# Recognizing a Strand and Its Flanking Helices on a DUF2750 Protein

An exposed strand offers backbone hydrogen bonds that water can also supply. A binder must displace that water while accommodating the aliphatic, aromatic and charged side chains nearby. The target here, a DUF2750 domain-containing protein from Acidobacteriota, poses this problem to a 91-residue minibinder. All structures and binding outcomes described here come from computation rather than measurement.

Target sequence: MRVVNRTAVTIIGAQPYIDWMKQTDANFAKGGVAVVVPRTKACGSAFLLPEFDLEEDLQEWVEENAAWLFDFQLSAWTEDESAWPATRDLKTFKEWFRVDIHSVVVDVGDDDIEGEEL

Starting binder sequence: SRFRRMYRLTVDVRVKQDEGEETSGPQTLLLHVTVRDSDGNVTEFDLVRTRDVTLPLSDETLEEIGLDVAEIVEAESGIVPDIIYIRSVEN

Predicted structure:
């Protein structure tokens, strides 16, 4: 295992995102009780950023990319952009997601990290 | 596509009531379970469970039933649902 030269930023859906997931699901109009099960792919994501010299630069990156991070997480639930909130600015992003920063990232795998293009 | 397979669990709960039975205590629940993935594949099956409940079933009890069914689905199939819908169905 090894410490990697990355900073992890995680976003996790807050209540507005959870409510939106419920409201956009096909079963919403059928009544009953809906429970969103926490999962990393539906309720949140982790992003590996390069290391920054200054914490202020990391905060700025998050703020400058908030709309993109928002869209990324919305697309994980539905590709139907007509269902997405019309306002996806920084203020709304901070209301819909909890953002955590993790400066120590350990890769416990033996093999090199593999990736796929988006 | 960045979209990963998502799983939706639907649980229709029917209470098997005999004549003159109490409204609280052990009840036999007939559960119709539907697992739908984001590709449109559907799996359906039925479960029978005995559970201490109060009738009519509250939202909290329905949530508990749904989470219990989700655990069964995970144990038997490895599927972890992303969202669970639970509703009480009349006989």
């Amino acid at each position: 295992m090894r410490v990697v030269n990355r900073t992890a930023v995680t976003i996790i859906g807050a209540q507005p995102y959870i409510d939106w997931m419920k409201q956009t699901d096909a079963n919403f109009a059928k009544g009953g009780v809906a429970v969103v099960v926490p999962r990393t792919k539906a309720c949140g994501s982790a992003f590996l950023l390069p290391e920054f010299d200054l914490e202020e630069d990391l905060q700025e990156w998050v703020e400058e990319n908030a709309a993109w991070l928002f869209d990324f997480q919305l697309s994980a639930w539905t590709e139907d952009e007509s269902a997405w909130p019309a306002t996806r600015d920084l203020k709304t992003f901070k209301e819909w997601f909890r953002v955590d920063i993790h400066s120590v990232v350990v890769d416990v795998g033996d093999d090199d990290i593999e990736g796929e293009e988006l | 596509s960045r979209f990963r397979r998502m799983y939706r669990l639907t649980v229709d709960v029917r209470v098997k009531q005999d004549e003159g039975e109490e409204t609280s205590g052990p009840q036999t629940l007939l559960l119709h379970v539907t697992v739908r993935d984001s590709d449109g594949n559907v799996t359906e099956f039925d479960l029978v469970r005995t559970r201490d409940v109060t009738l009519p079933l509250s939202d909290e009890t329905l949530e508990e039933i749904g989470l219990d069914v989700a655990e069964i689905v995970e144990a038997e199939s490895g599927i972890v649902p992303d969202i669970i819908y639970i509703r009480s169905v009349e006989n």

In the starting model, binder residues 82, 84 and 86 pair with the backbone of target Val37, Val35 and Val33, respectively. Each variant modifies the working design, the best binder so far.

## The paired strand

Pro81Tyr + Ile83Val changes a loop proline that grazes target Val37 and a fourth-strand isoleucine lying against target Lys22, Val36 and Trp77. The predicted effect is negative. The tyrosine makes little contact, and the valine keeps only target Trp77. Reduced packing may be responsible, though the two replacements cannot be separated.

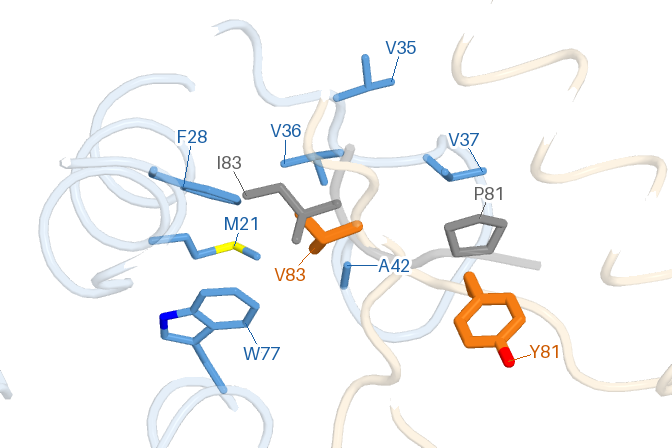
Pro81Tyr + Ile83Val near target Val36, Val37 and Trp77, with old side chains gray, new ones orange and target residues blue. Only one of the repeated predictions is pictured each time, with dashes for its possible hydrogen bonds; only those that persist from model to model count as bonds in the text.

Ile84Val shortens a strand residue that hydrogen-bonds to target Val35 and leans on target Val37. The variant is predicted to bind more tightly and becomes the working design. The valine keeps the backbone bond and now rests against target Val35, while binder Asp82 gains a salt bridge to target Lys41. The smaller branched side chain may let the strands settle together.

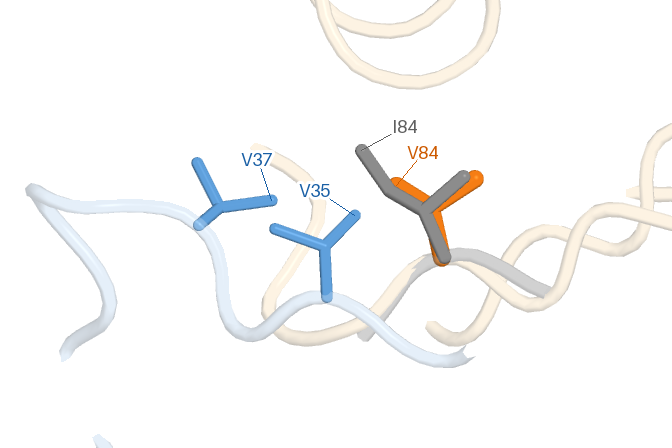
Ile84Val beside target Val35 and Val37.

## The amino-terminal loop and the surface around target Asp25

Phe3Leu replaces a loop ring that lies against target Glu116. Predicted binding is weaker. The leucine meets target Phe72 instead, and several binder contacts with target Lys41 disappear, suggesting that the ring helps position the loop.

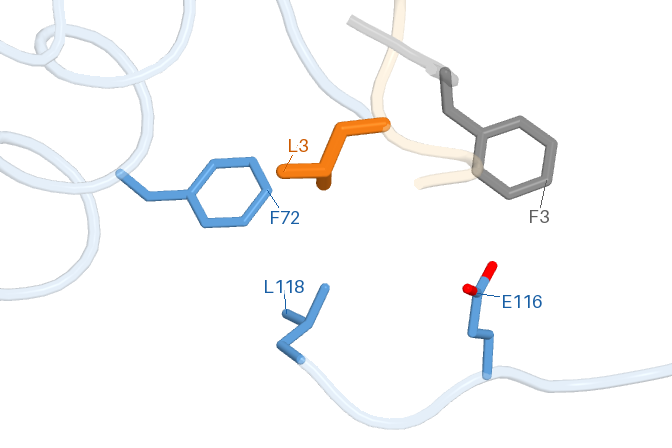
Phe3Leu with target Phe72, Glu116 and Leu118.

Tyr85Lys alters a fourth-strand residue touching target Asp25, Asn27 and Ala34. Its predicted effect is negative. The lysine forms a salt bridge with target Asp25 and reaches target Phe28, but leaves the alanine. An ion pair apparently does not make up for a flat ring.

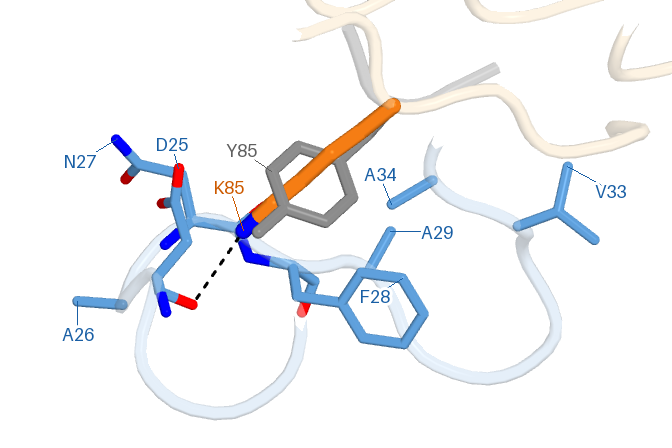
Tyr85Lys among target Asp25, Asn27, Phe28 and Ala34.

Tyr7Ser + Tyr85Ser replaces that same ring and a first-strand tyrosine that skims target Lys41. This variant is predicted to bind much more weakly. Binder Ser85 hydrogen-bonds to target Asp25 but loses the ring's packing, and binder Ser7 has no lasting target contact. Either loss of aromatic surface could contribute.

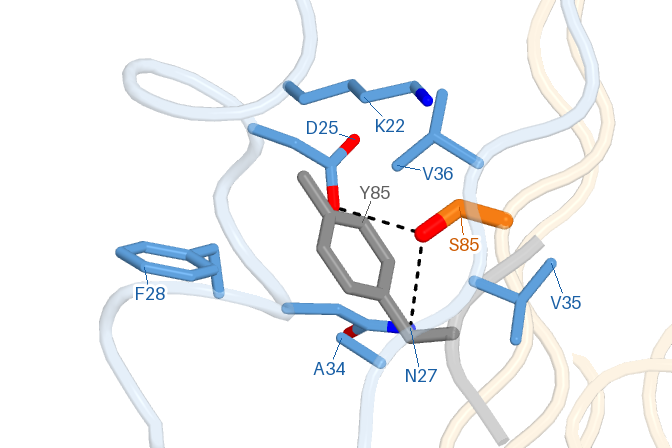
Tyr85Ser near target Asp25, Asn27 and Ala34.

Arg4Met removes the charge from a loop residue resting on target Ala76. The predicted effect is negative. Methionine keeps that contact, while binder Asp82 loses a hydrogen bond to target Lys41. The local contacts do not explain the result.

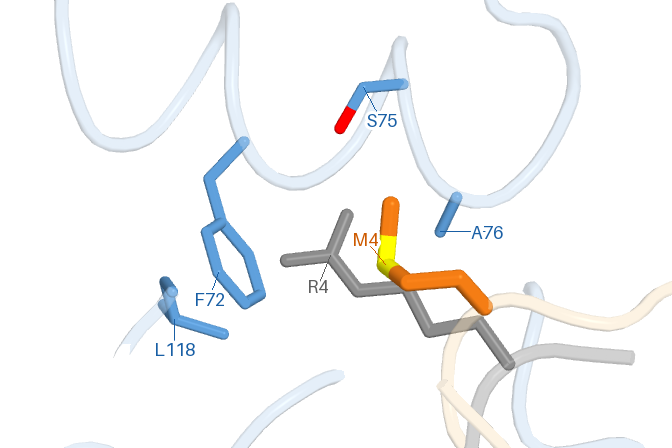
Arg4Met beside target Phe72, Ser75 and Ala76.

Tyr85His puts a smaller ring where tyrosine meets target Asp25, Asn27 and Ala34. Predicted binding is essentially unchanged, and the working design keeps tyrosine. Histidine holds the last two contacts, consistent with a preference for a ring that reaches target Ala34.

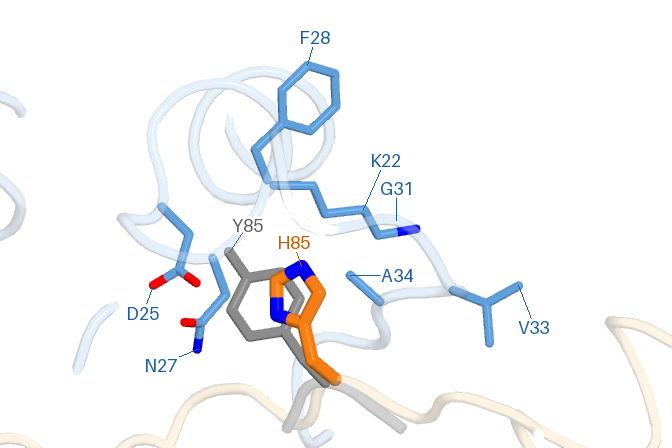
Tyr85His with target Asp25, Asn27 and Ala34.

Thr10Arg lengthens a first-strand residue that hydrogen-bonds to target Asn27. The predicted effect is positive, and the replacement is carried forward. Arginine bonds to the backbone of target Phe28 and lies along that residue and target Lys30, while binder Arg8 and Thr34 also meet the phenylalanine. This broader contact plausibly outweighs the nearby like charge of the lysine.

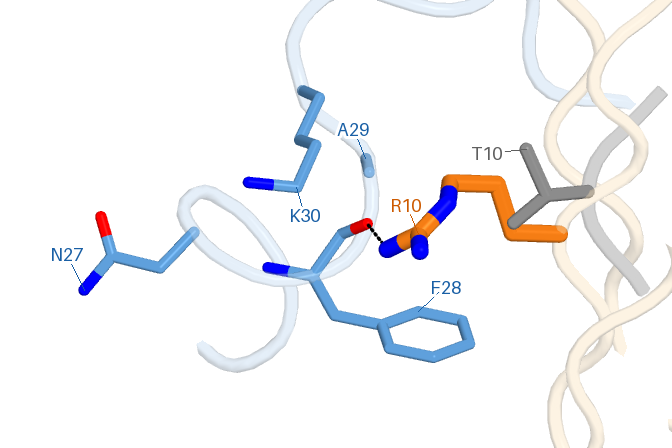
Thr10Arg alongside target Asn27, Phe28 and Lys30.

## The binder helix and the surface around target Trp77

Leu67Asp + Ile83Leu changes a helix leucine covering target Val35 and Val37, and the isoleucine now touching target Met21, Val36 and Trp77. Binding is predicted to be much weaker. The binder shifts, the aspartate scarcely reaches target Val35, and the new leucine trades target Met21 for Asp25. A carboxylate facing two valines is a likely cost, although the altered branching at binder position 83 may also matter.

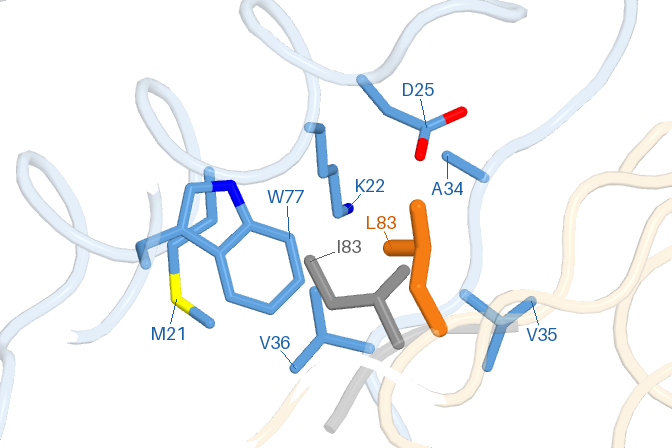
Ile83Leu among target Met21, Asp25, Val36 and Trp77.

Glu74Trp replaces the helix glutamate that forms a salt bridge with target Arg39. The predicted effect is strongly negative. Tryptophan lies against the arginine but cannot balance its charge, and binder Arg8 loses its own bridge to target Asp25. The missing ion pairs probably account for the decline.

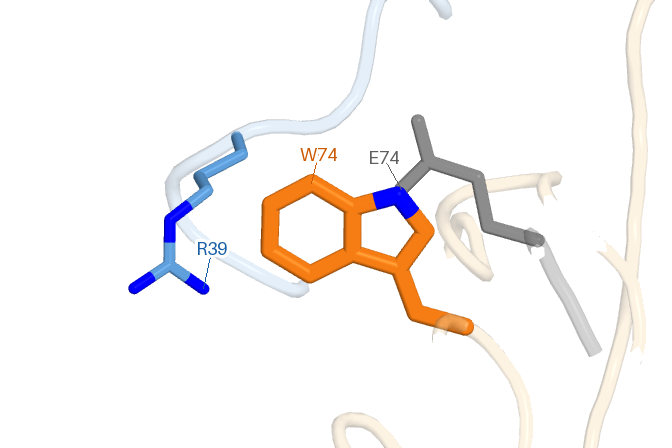
Glu74Trp opposite target Arg39.

Met6Glu introduces charge at a loop position resting on target Ala76 and Trp77. The variant is predicted to bind far more weakly. Glutamate finds no stable partner on the target, presumably because it favors water over this nonpolar patch.

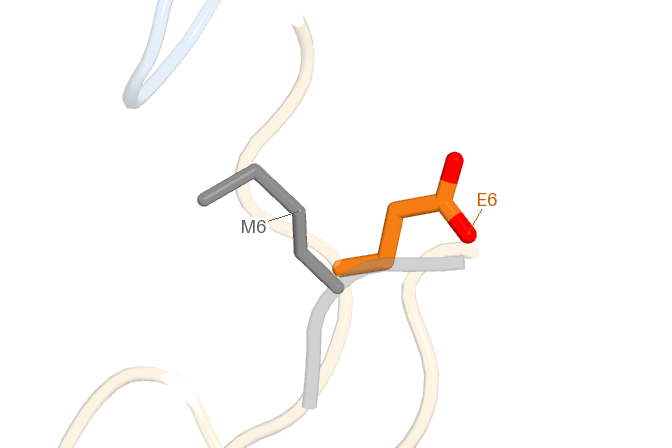
Met6Glu, with the old binder laid onto the new pose and no target residue close enough to draw.

Tyr85Phe + Ile86Pro removes a hydroxyl from the tyrosine, now hydrogen-bonded to target Asp25, and replaces the isoleucine paired with target Val33. The predicted effect is about neutral, and neither replacement is kept. Phenylalanine loses the hydrogen bond but still covers target Asp25, Phe28, Ala29 and Ala34. Proline keeps a backbone bond, which it can accept through its carbonyl, and touches target Val33 and Val35. The hydroxyl seems dispensable, unless the proline compensates for it.

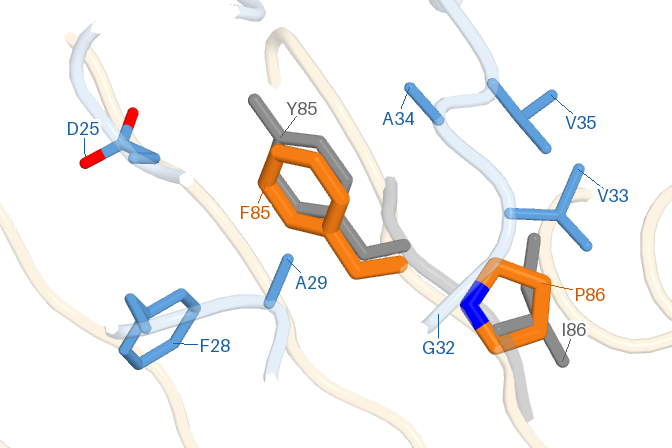
Tyr85Phe + Ile86Pro near target Asp25, Phe28, Val33 and Val35.

Met6Leu substitutes a branched hydrocarbon for the methionine on target Ala76 and Trp77. Predicted binding weakens. Leucine leaves both residues for target Lys41, which suggests that this patch needs methionine's reach and flexibility as well as its nonpolar character.

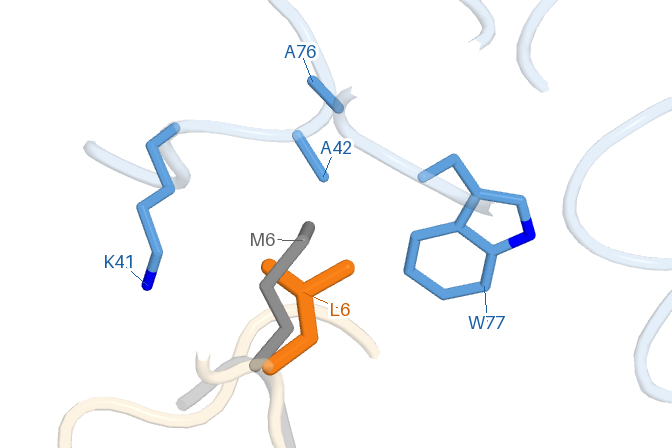
Met6Leu with target Lys41, Ala76 and Trp77, the old binder laid onto the new pose.

Arg2Ile + Ile83Ala changes a loop arginine that brushes target Glu116 and the isoleucine against target Met21, Val36 and Trp77. The predicted effect is large and negative. Alanine retains only the tryptophan contact, and binder Ile2 hardly engages the target. Lost bulk at binder position 83 is the likelier cause, but it is not isolated.

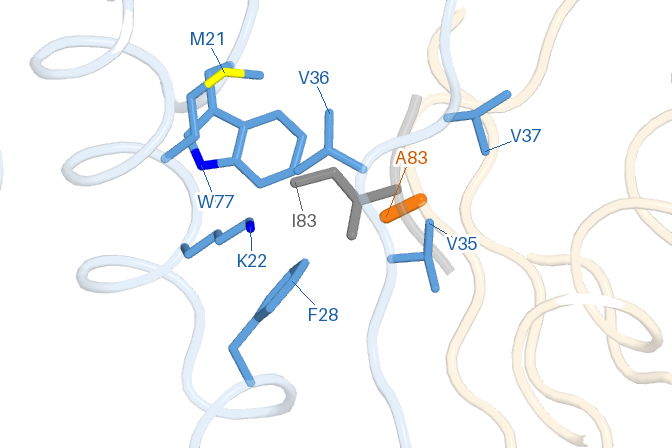
Ile83Ala facing target Met21, Val36 and Trp77.

Leu9Gln + Leu67Phe replaces a first-strand leucine in glancing contact with target Phe28 and the helix leucine over target Val35 and Val37. Much weaker binding is predicted. Glutamine makes no persistent target contact, phenylalanine meets target Val35 and Pro38, and the pose shifts, taking binder Met6 off its patch. Either the bulky ring or the newly polar strand residue could disturb the fit.

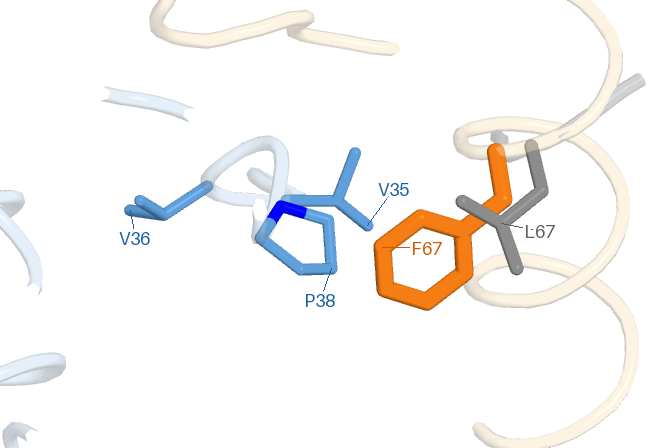
Leu67Phe near target Val35, Val36 and Pro38, with the old binder laid onto the new pose.

## The surface around target Met21

Val42Glu + Asp82Val alters a third-strand valine with no regular target contact and the loop aspartate paired with the backbone of target Val37. The variant is predicted to bind more tightly, and both replacements enter the working design. Binder Val82 keeps the backbone bond and adds packing against target Met21 and Trp77, whereas binder Glu42 only grazes target Phe28. The added nonpolar contact is a plausible explanation, though neither replacement is tested alone.

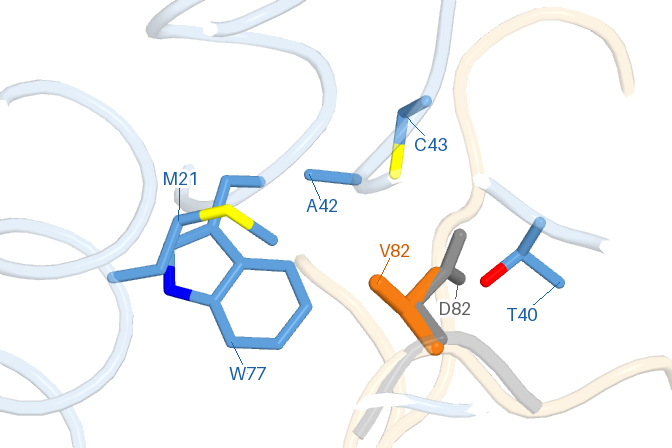
Asp82Val beside target Met21, Thr40 and Trp77.

Arg10Thr + Ile83Val reverts the arginine lying along target Phe28 and Lys30 and shortens the isoleucine on target Met21 and Trp77. The predicted effect is strongly negative. Threonine returns to target Asn27, and valine loses the methionine contact. The earlier gain from Thr10Arg suggests that the reversal is costly, and the shorter valine may add to the loss.

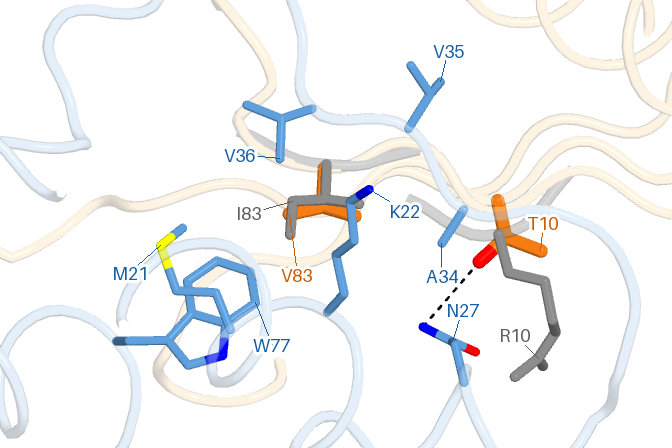
Arg10Thr + Ile83Val near target Met21, Asn27 and Trp77.

## The interface as a whole

The best design overall carries Thr10Arg + Val42Glu + Asp82Val + Ile84Val. It is predicted to bind far more tightly than the starting binder, and its interface is modelled with confidence.

Final binder sequence: SRFRRMYRLRVDVRVKQDEGEETSGPQTLLLHVTVRDSDGNETEFDLVRTRDVTLPLSDETLEEIGLDVAEIVEAESGIVPVIVYIRSVEN

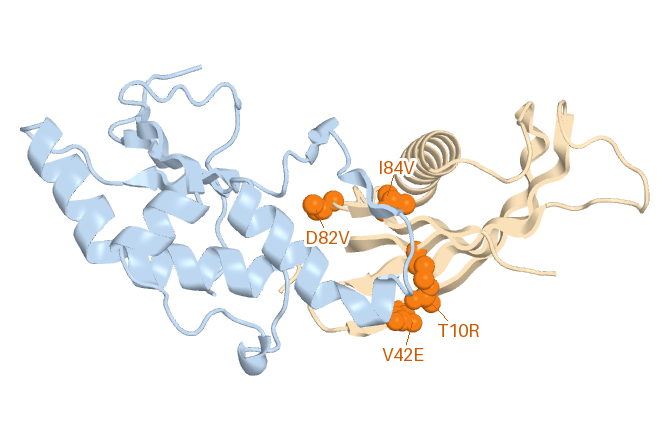
The final complex, with the target pale blue, the binder pale orange and side chains that differ from the start as orange spheres.

The predictions favor a binder that pairs its backbone with target Val33, Val35 and Val37 and surrounds that pairing with well-fitted nonpolar side chains. Valine is preferred to isoleucine at binder position 84, and a flexible methionine at position 6 suits target Ala76 and Trp77. Binder Val82 and Ile83 cover target Met21 and Trp77, and binder Leu67 covers target Val35 and Val37, although support for these three comes only from paired replacements.

Around this center, the predictions favor an aromatic ring at binder position 85, arginine at 10 to engage target Phe28, and glutamate at 74 opposite target Arg39, with binder Phe3 and Arg4 retained. They argue against placing carboxylates on the nonpolar patches, shrinking binder Ile83, giving up the salt bridge at position 74, or trading the ring at position 85 for a small polar or flexible charged side chain.